# Mutating a minibinder against a colicin D immunity domain protein

A methionine on one of the target's helices lay against the third helix of the starting design, a 94-residue minibinder. The target was a colicin D immunity protein domain-containing protein from a Bacillota bacterium. All structures and outcomes here came from computed predictions, and none was measured.

Target sequence: MSNREEILNLFRKILSSLLCISMETSDKHLKEKSLKYINEFENEYKSYYNLKKYFISNISEIVDFCNECYEDKDVFDYAEDVEYGLRELVNLSNKKGNN

Starting binder: ESREDRREERREERREERRENPEEAEERAARYDFVDLAVLEIANRSGFGSSSSSFSSSPSDLVKQVEKVLSSVKSPDEIASPDGRKKLVEKILA

Here is the predicted structure of the unmutated complex.
């Protein structure tokens, strides 16, 4: 699997976890924020490069959101997956994606 | 006492709960896989990751389609197996 394919796979997995958060949480704040990130992801979908730039630029904010989610047992596992996916995205961008 | 220490304690608590309730963890994993299969199928039809600049459907279409897929599941048994999940996604999105 190419580095580009790995990164695209991570984007999909992060999106899927955010969707699970938005649909499983009973917390209105968490639902609204997850939908916000999903909507921003879709607005940047036009190109792989824009989408990669979006996640790298917003990683700190999205990790902070994951930390809010860790208090909700219904979405804890999904938030853990979002944070893991973001960390892997950074790793792939720094070490394998020297492009 | 830091936020990082408090978060790590919460993570360990949740991991322990997962080990104590493996059926619930299995259901969450199956639901995630089902959503991921739906997103993959929607993205494939829309050219996700393609160099094309054409807008796939609007952002609201993704959420609506995934909601449709999830609301069509009547019991956890329908998505318990990987093949069942895949076939159901294909059927709902057809």
């Amino acid at each position: 699997m190419s580095n580009r394919e790995e990164i695209l796979n991570l984007f999909r997995k992060i999106l899927s976890s955010l969707l699970c958060i938005s649909m499983e949480t009973s917390d209105k704040h968490l639902k609204e924020k997850s939908l916000k990130y999903i909507n921003e992801f879709e607005n940047e979908y036009k190109s792989y490069y824009n989408l990669k730039k979006y996640f790298i630029s917003n990683i700190s904010e999205i990790v902070d959101f994951c930390n809010e989610c860790y208090e909700d047992k219904d979405v804890f596992d999904y938030a853990e997956d979002v944070e893991y996916g973001l960390r892997e995205l950074v790793n792939l961008s720094n070490k394998k994606g020297n492009n | 006492e830091s936020r990082e220490d408090r978060r790590e304690e919460r993570r360990e608590e949740r991991r322990e709960e997962r080990r104590e309730n493996p059926e619930e963890a299995e259901e969450r994993a199956a639901r995630y896989d089902f959503v991921d299969l739906a997103v993959l199928e929607i993205a494939n039809r829309s050219g996700f990751g393609s160099s094309s600049s054409s807008f796939s459907s609007s952002p609201s279409d993704l959420v609506k389609q995934v909601e449709k897929v999830l609301s069509s599941v009547k019991s956890p048994d329908e998505i318990a197996s990987p093949d069942g999940r895949k076939k159901l996604v294909e059927k709902i999105l057809a």

Each round mutated the best design so far, called the parent sequence, and was compared with it. Mutations always refer to the binder.

## Round 1: F48->Y

The model said F48->Y strengthened the interface, and it entered the parent sequence. The loop phenylalanine had rested against target L8, F41, Y45 and L51, whereas the tyrosine found no stable partner. Binder R28 gained contact with target F76, but the local contacts did not explain the improvement.

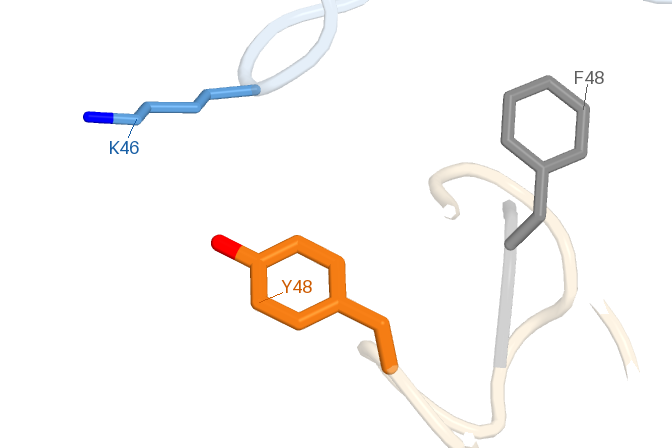
F48->Y near target K46, with the old side chain gray, the new one orange and the target blue. Each close-up shows one of several predicted models, with close polar atoms joined by dashes; the text goes by what most predictions agree on, which may be fewer bonds.

## Round 2: R7->K, Y48->M

With R7->K and Y48->M, the predicted hold was looser, and both were dropped. In helix 1, lysine only grazed target N67, as arginine had. The methionine reached target Y45, while binder R28 lost its packing against target F76 and D77, a possible cost.

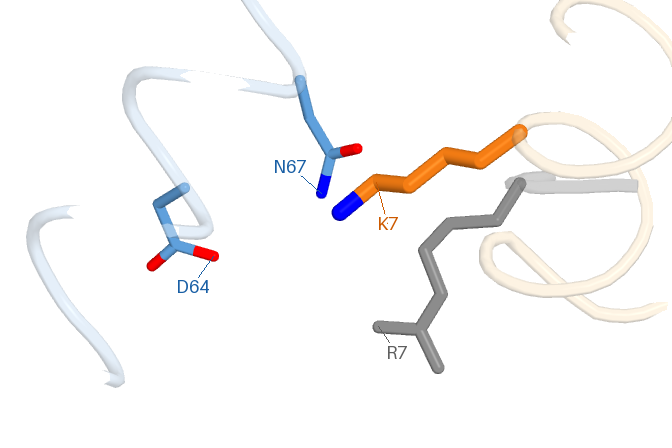
R7->K with target D64 and N67.

## Round 3: R7->K, Y32->R

Carrying R7->K and Y32->R, the binder was expected to attach far less firmly, so the parent sequence stood. In helix 2, Y32 had hydrogen-bonded to the backbone of target K13 and covered S16, S17, C20 and Y78. Arginine paired with target D81 but brought positive charge near K13. Binder K7 had no lasting contact, and the pose shifted, obscuring the cause.

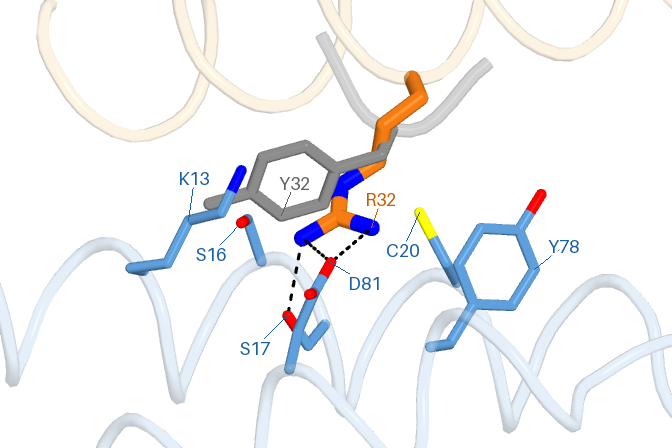
Y32->R with target K13, S16, S17, C20, Y78 and D81.

## Round 4: I42->W, S58->T

The model gave I42->W with S58->T a stronger interface, and both were kept. In helix 2, isoleucine had lacked a regular partner; the larger tryptophan reached target L15, F41 and Y45, plausibly burying hydrophobic surface. In the loop, threonine hydrogen-bonded to target E42, which serine had only brushed. The pose also moved, and neither mutation was tested alone.

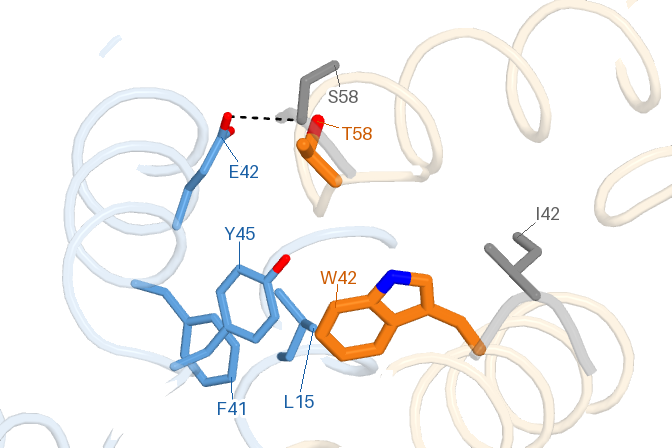
I42->W and S58->T with target L15, F41, E42 and Y45.

## Round 5: L40->E

L40->E left the predicted hold about the same and was not kept. Both side chains lay against target R12 from helix 2. Despite its opposite charge, glutamate formed no salt bridge.

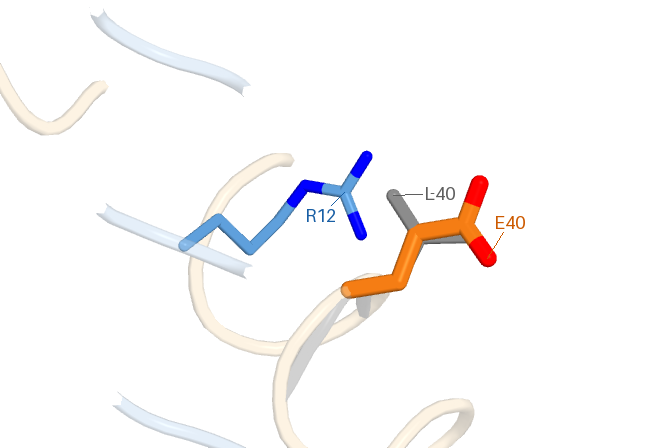
L40->E with target R12.

## Round 6: R10->Q, D36->P

With R10->Q and D36->P, the binder was predicted to attach less firmly, and both were discarded. Glutamine gave up arginine's salt bridge to target E71 and its packing on F76. Proline lost aspartate's salt bridge to target R12 and hydrogen bond to S16, and may also have strained helix 2.

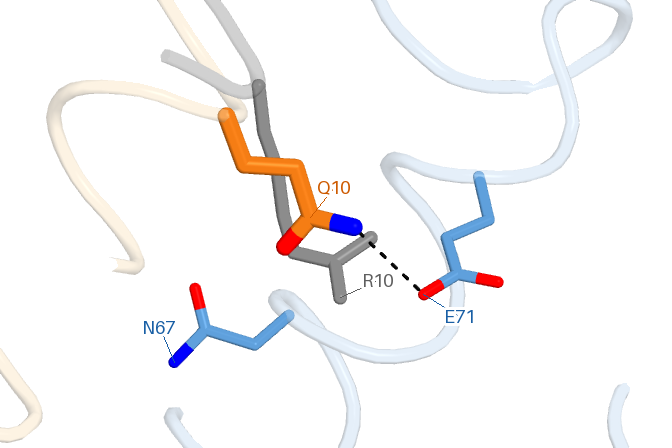
R10->Q with target N67 and E71.

## Round 7: G49->R, T58->M, E67->D

The model said G49->R, T58->M and E67->D greatly weakened the interface, and none was retained. The loop glycine's backbone had hydrogen-bonded to target R4, Y45 and Y48; arginine kept none of this, perhaps because the loop needed glycine's flexibility. Methionine lost the hydrogen bond to target E42. In helix 3, the shorter aspartate lost a salt bridge to target K31 and hardly reached M23. Binder W42 also came away from target L15 and F41.

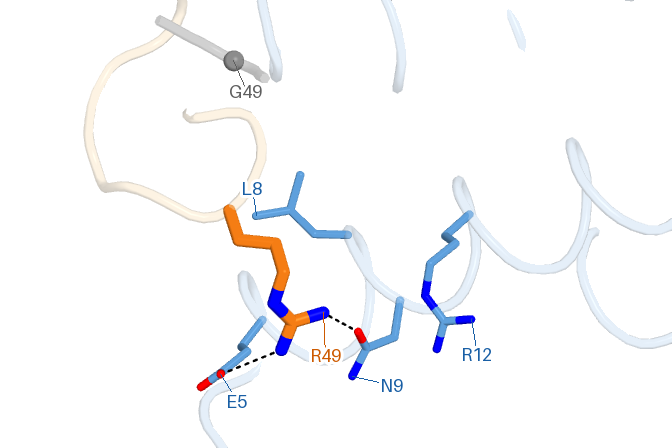
G49->R with target E5, L8, N9 and R12.

## Round 8: R10->L, V63->L

R10->L and V63->L tightened the predicted hold and joined the parent sequence. L10 gave up the salt bridge to target E71 but lay against the rings of Y70 and F76. Unlike glutamine in round 6, it preserved F76 contact, suggesting that nonpolar packing could substitute for charge here. In helix 3, L63 stayed on target L19 and exchanged I38 for M23. Either mutation could have supplied the gain.

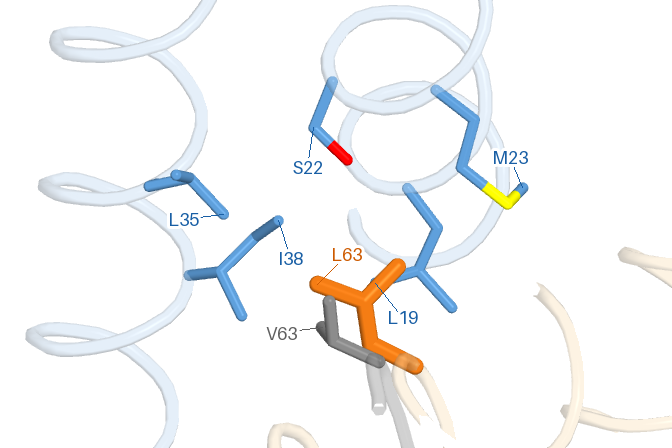
V63->L with target L19, S22, M23, L35 and I38.

## Round 9: R3->Q, R31->S, E67->V

Carrying R3->Q, R31->S and E67->V, the binder was expected to attach far less firmly, and it was set aside. R3 in helix 1 and R31 in helix 2 had formed salt bridges with target D64 and E24, while E67 had touched M23. Removing those charges may have mattered, but the model could not place this variant reliably, leaving its contacts unknown.

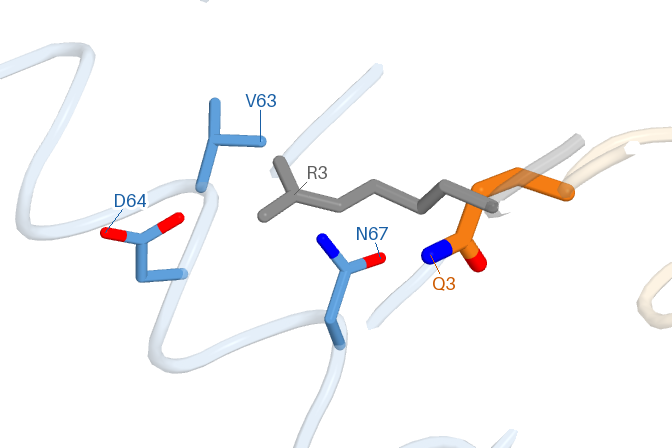
R3->Q with target V63, D64 and N67.

## Round 10: R28->K, Y48->M, S57->T

The model found a stronger interface with R28->K, Y48->M and S57->T, and all were carried forward. In helix 2, lysine replaced a salt bridge to target D74 with a hydrogen bond to its backbone, and avoided arginine's closeness to positive K73. Binder Y48 had by now settled against target L8, R12 and L51; flexible methionine added F41 and Y45. Loop position 57 still only skimmed target Y45. Y48->M had been part of a worse design in round 2, so its value may have depended on the surrounding sequence.

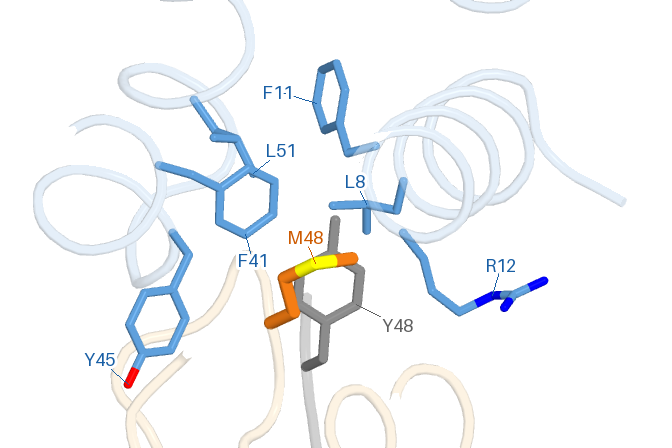
Y48->M with target L8, F11, R12, F41, Y45 and L51.

## Round 11: L10->I, D36->W, L63->Y

L10->I, D36->W and L63->Y loosened the predicted hold and were dropped. Isoleucine lost target Y70 and picked up K73. Tryptophan spread over target R12, K13 and S16 without aspartate's salt bridge or hydrogen bond. Tyrosine added target S22, L35 and a hydrogen bond to K31. The broader contact apparently did not offset the losses.

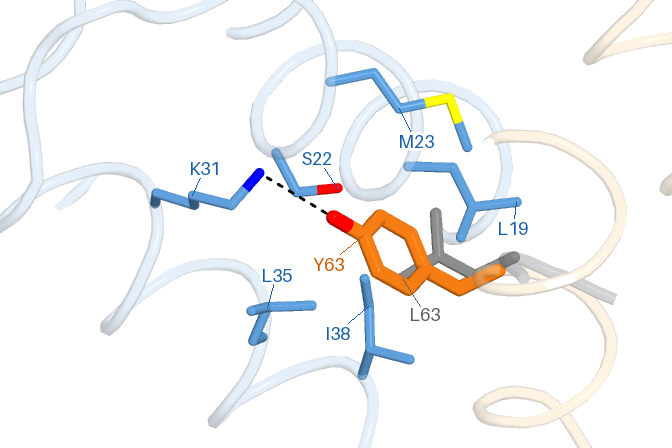
L63->Y with target L19, S22, M23, K31, L35 and I38.

## Round 12: A43->S

Carrying A43->S, the binder was predicted to attach about as firmly, and the parent sequence stayed. Both small side chains touched target R12 from helix 2, and the added hydroxyl made no hydrogen bond to the target.

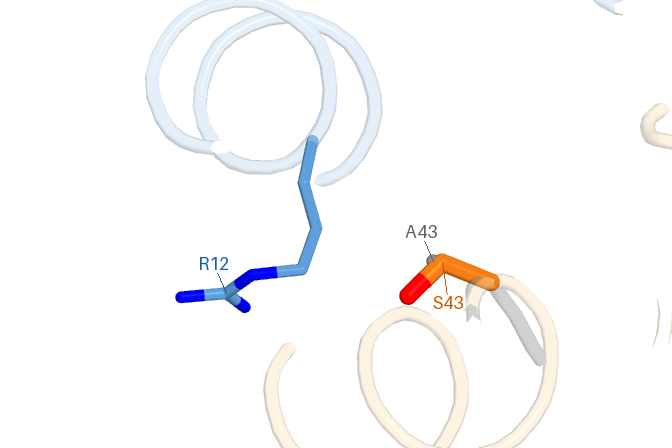
A43->S with target R12.

## Round 13: E17->D, Y32->R, S60->M

The model said E17->D, Y32->R and S60->M left the interface about as strong, and none was adopted. In helix 1, either acid only grazed target K73. Arginine again paired with target D81 near K13, but the tyrosine it replaced now touched only Y78, so it perhaps had less to lose than in round 3. In helix 3, methionine traded side-chain hydrogen bonds to target N39 and E42 for packing that extended to L35 and I38.

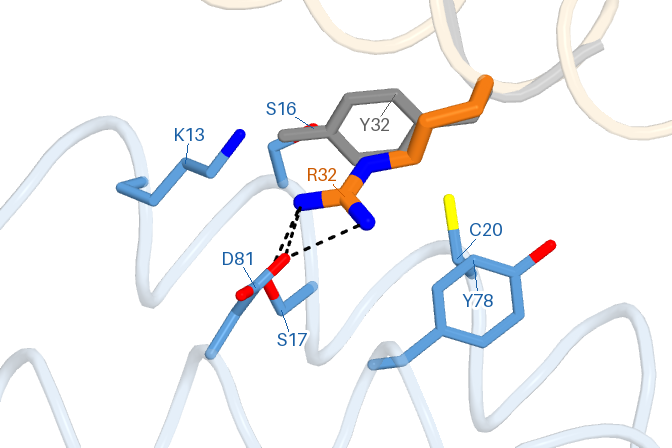
Y32->R with target K13, S16, S17, C20, Y78 and D81.

## Round 14: R7->K, S60->M

With R7->K and S60->M, the predicted hold was neither tighter nor looser, and the parent sequence stood. Lysine preserved arginine's hydrogen bond to target Y70, packing on F76 and salt bridge to E83, suggesting either base could serve. Methionine repeated its exchange of hydrogen bonds for packing.

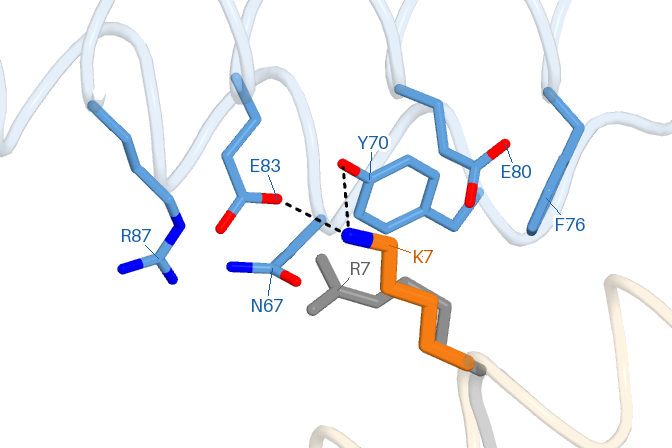
R7->K with target N67, Y70, F76, E80, E83 and R87.

## Round 15: E17->L, Y32->L, L62->F

Carrying E17->L, Y32->L and L62->F, the binder was expected to attach less firmly, and all were discarded. L17 made fuller contact with target K73, as did F62 in helix 3 with target L19, while L32 kept target Y78. Binder P59 lost target L15 and binder D36 its salt bridge, although that bridge also vanished harmlessly in round 13. The cause remained unclear.

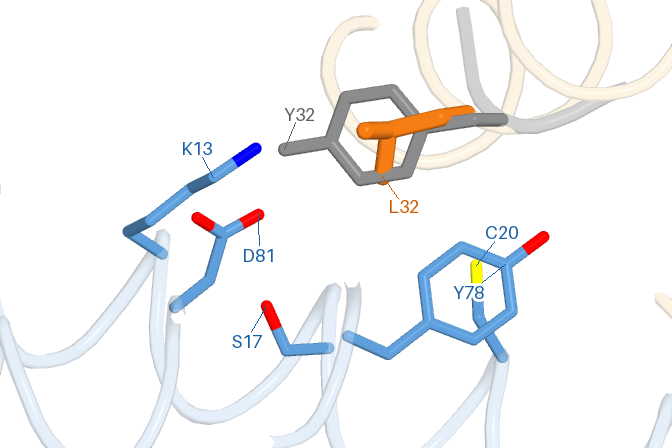
Y32->L with target K13, S17, C20, Y78 and D81.

## Round 16: R7->K, R14->F

The model rated the interface about the same with R7->K and R14->F, and neither was kept. Lysine again retained arginine's partners. In helix 1, phenylalanine packed against target K73 and F76 as arginine had, and added D72, suggesting that position 14 needed bulk more than charge.

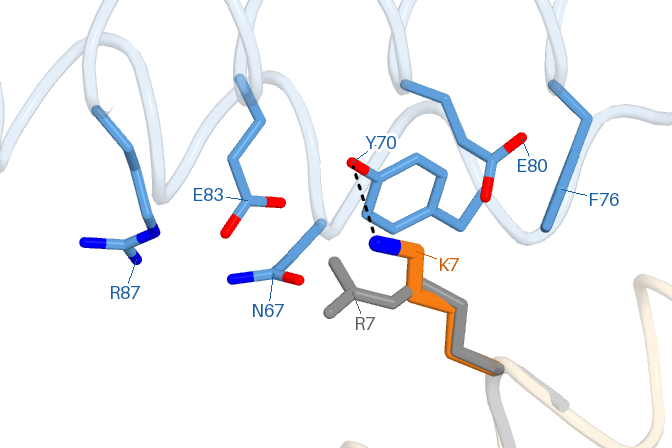
R7->K with target N67, Y70, F76, E80, E83 and R87.

## The resulting design

The best design came from round 10. It ranked far above the start, with a confidently predicted interface, and carried R10->L, R28->K, I42->W, F48->M (by way of tyrosine), S57->T, S58->T and V63->L.

Final binder: ESREDRREELREERREERRENPEEAEEKAARYDFVDLAVLEWANRSGMGSSSSSFSTTPSDLLKQVEKVLSSVKSPDEIASPDGRKKLVEKILA

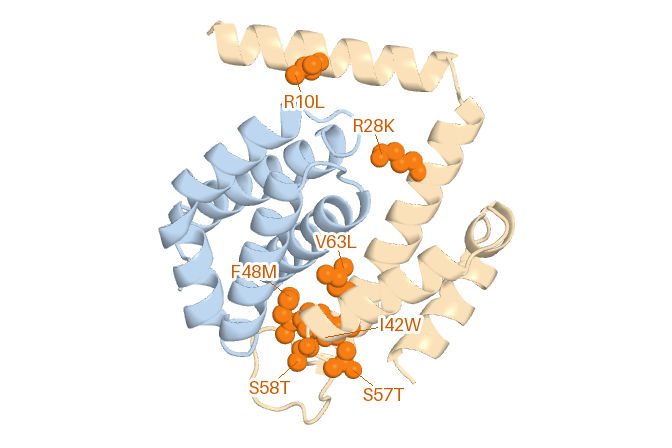
The final complex, with the target pale blue, the binder pale orange and the changed side chains as orange spheres.

## What the target wants from a binder

The predictions favored hydrophobic side chains at binder 42 and 48, tryptophan and methionine in the best design, over the patch formed by target L8, L15, F41, Y45 and L51. They also favored aliphatic residues at binder 35 and 63 against target L19 and M23, and leucine at binder 10 against target Y70 and F76.

Around these patches, the favored design placed basic residues at binder 7, 11, 18 and 31, opposite target E83, E80, D77 and E24. Binder D36 met target R12 and S16, the loop backbone at G49 bonded to the target's backbone, and binder T58 hydrogen-bonded to target E42.

The predictions argued against proline or tryptophan at binder 36, arginine at 49, shorter side chains at 67, and removing the charges at 3 and 31 together, although each was tested only alongside other mutations. Single polar substitutions at binder 40 and 43 brought no predicted gain.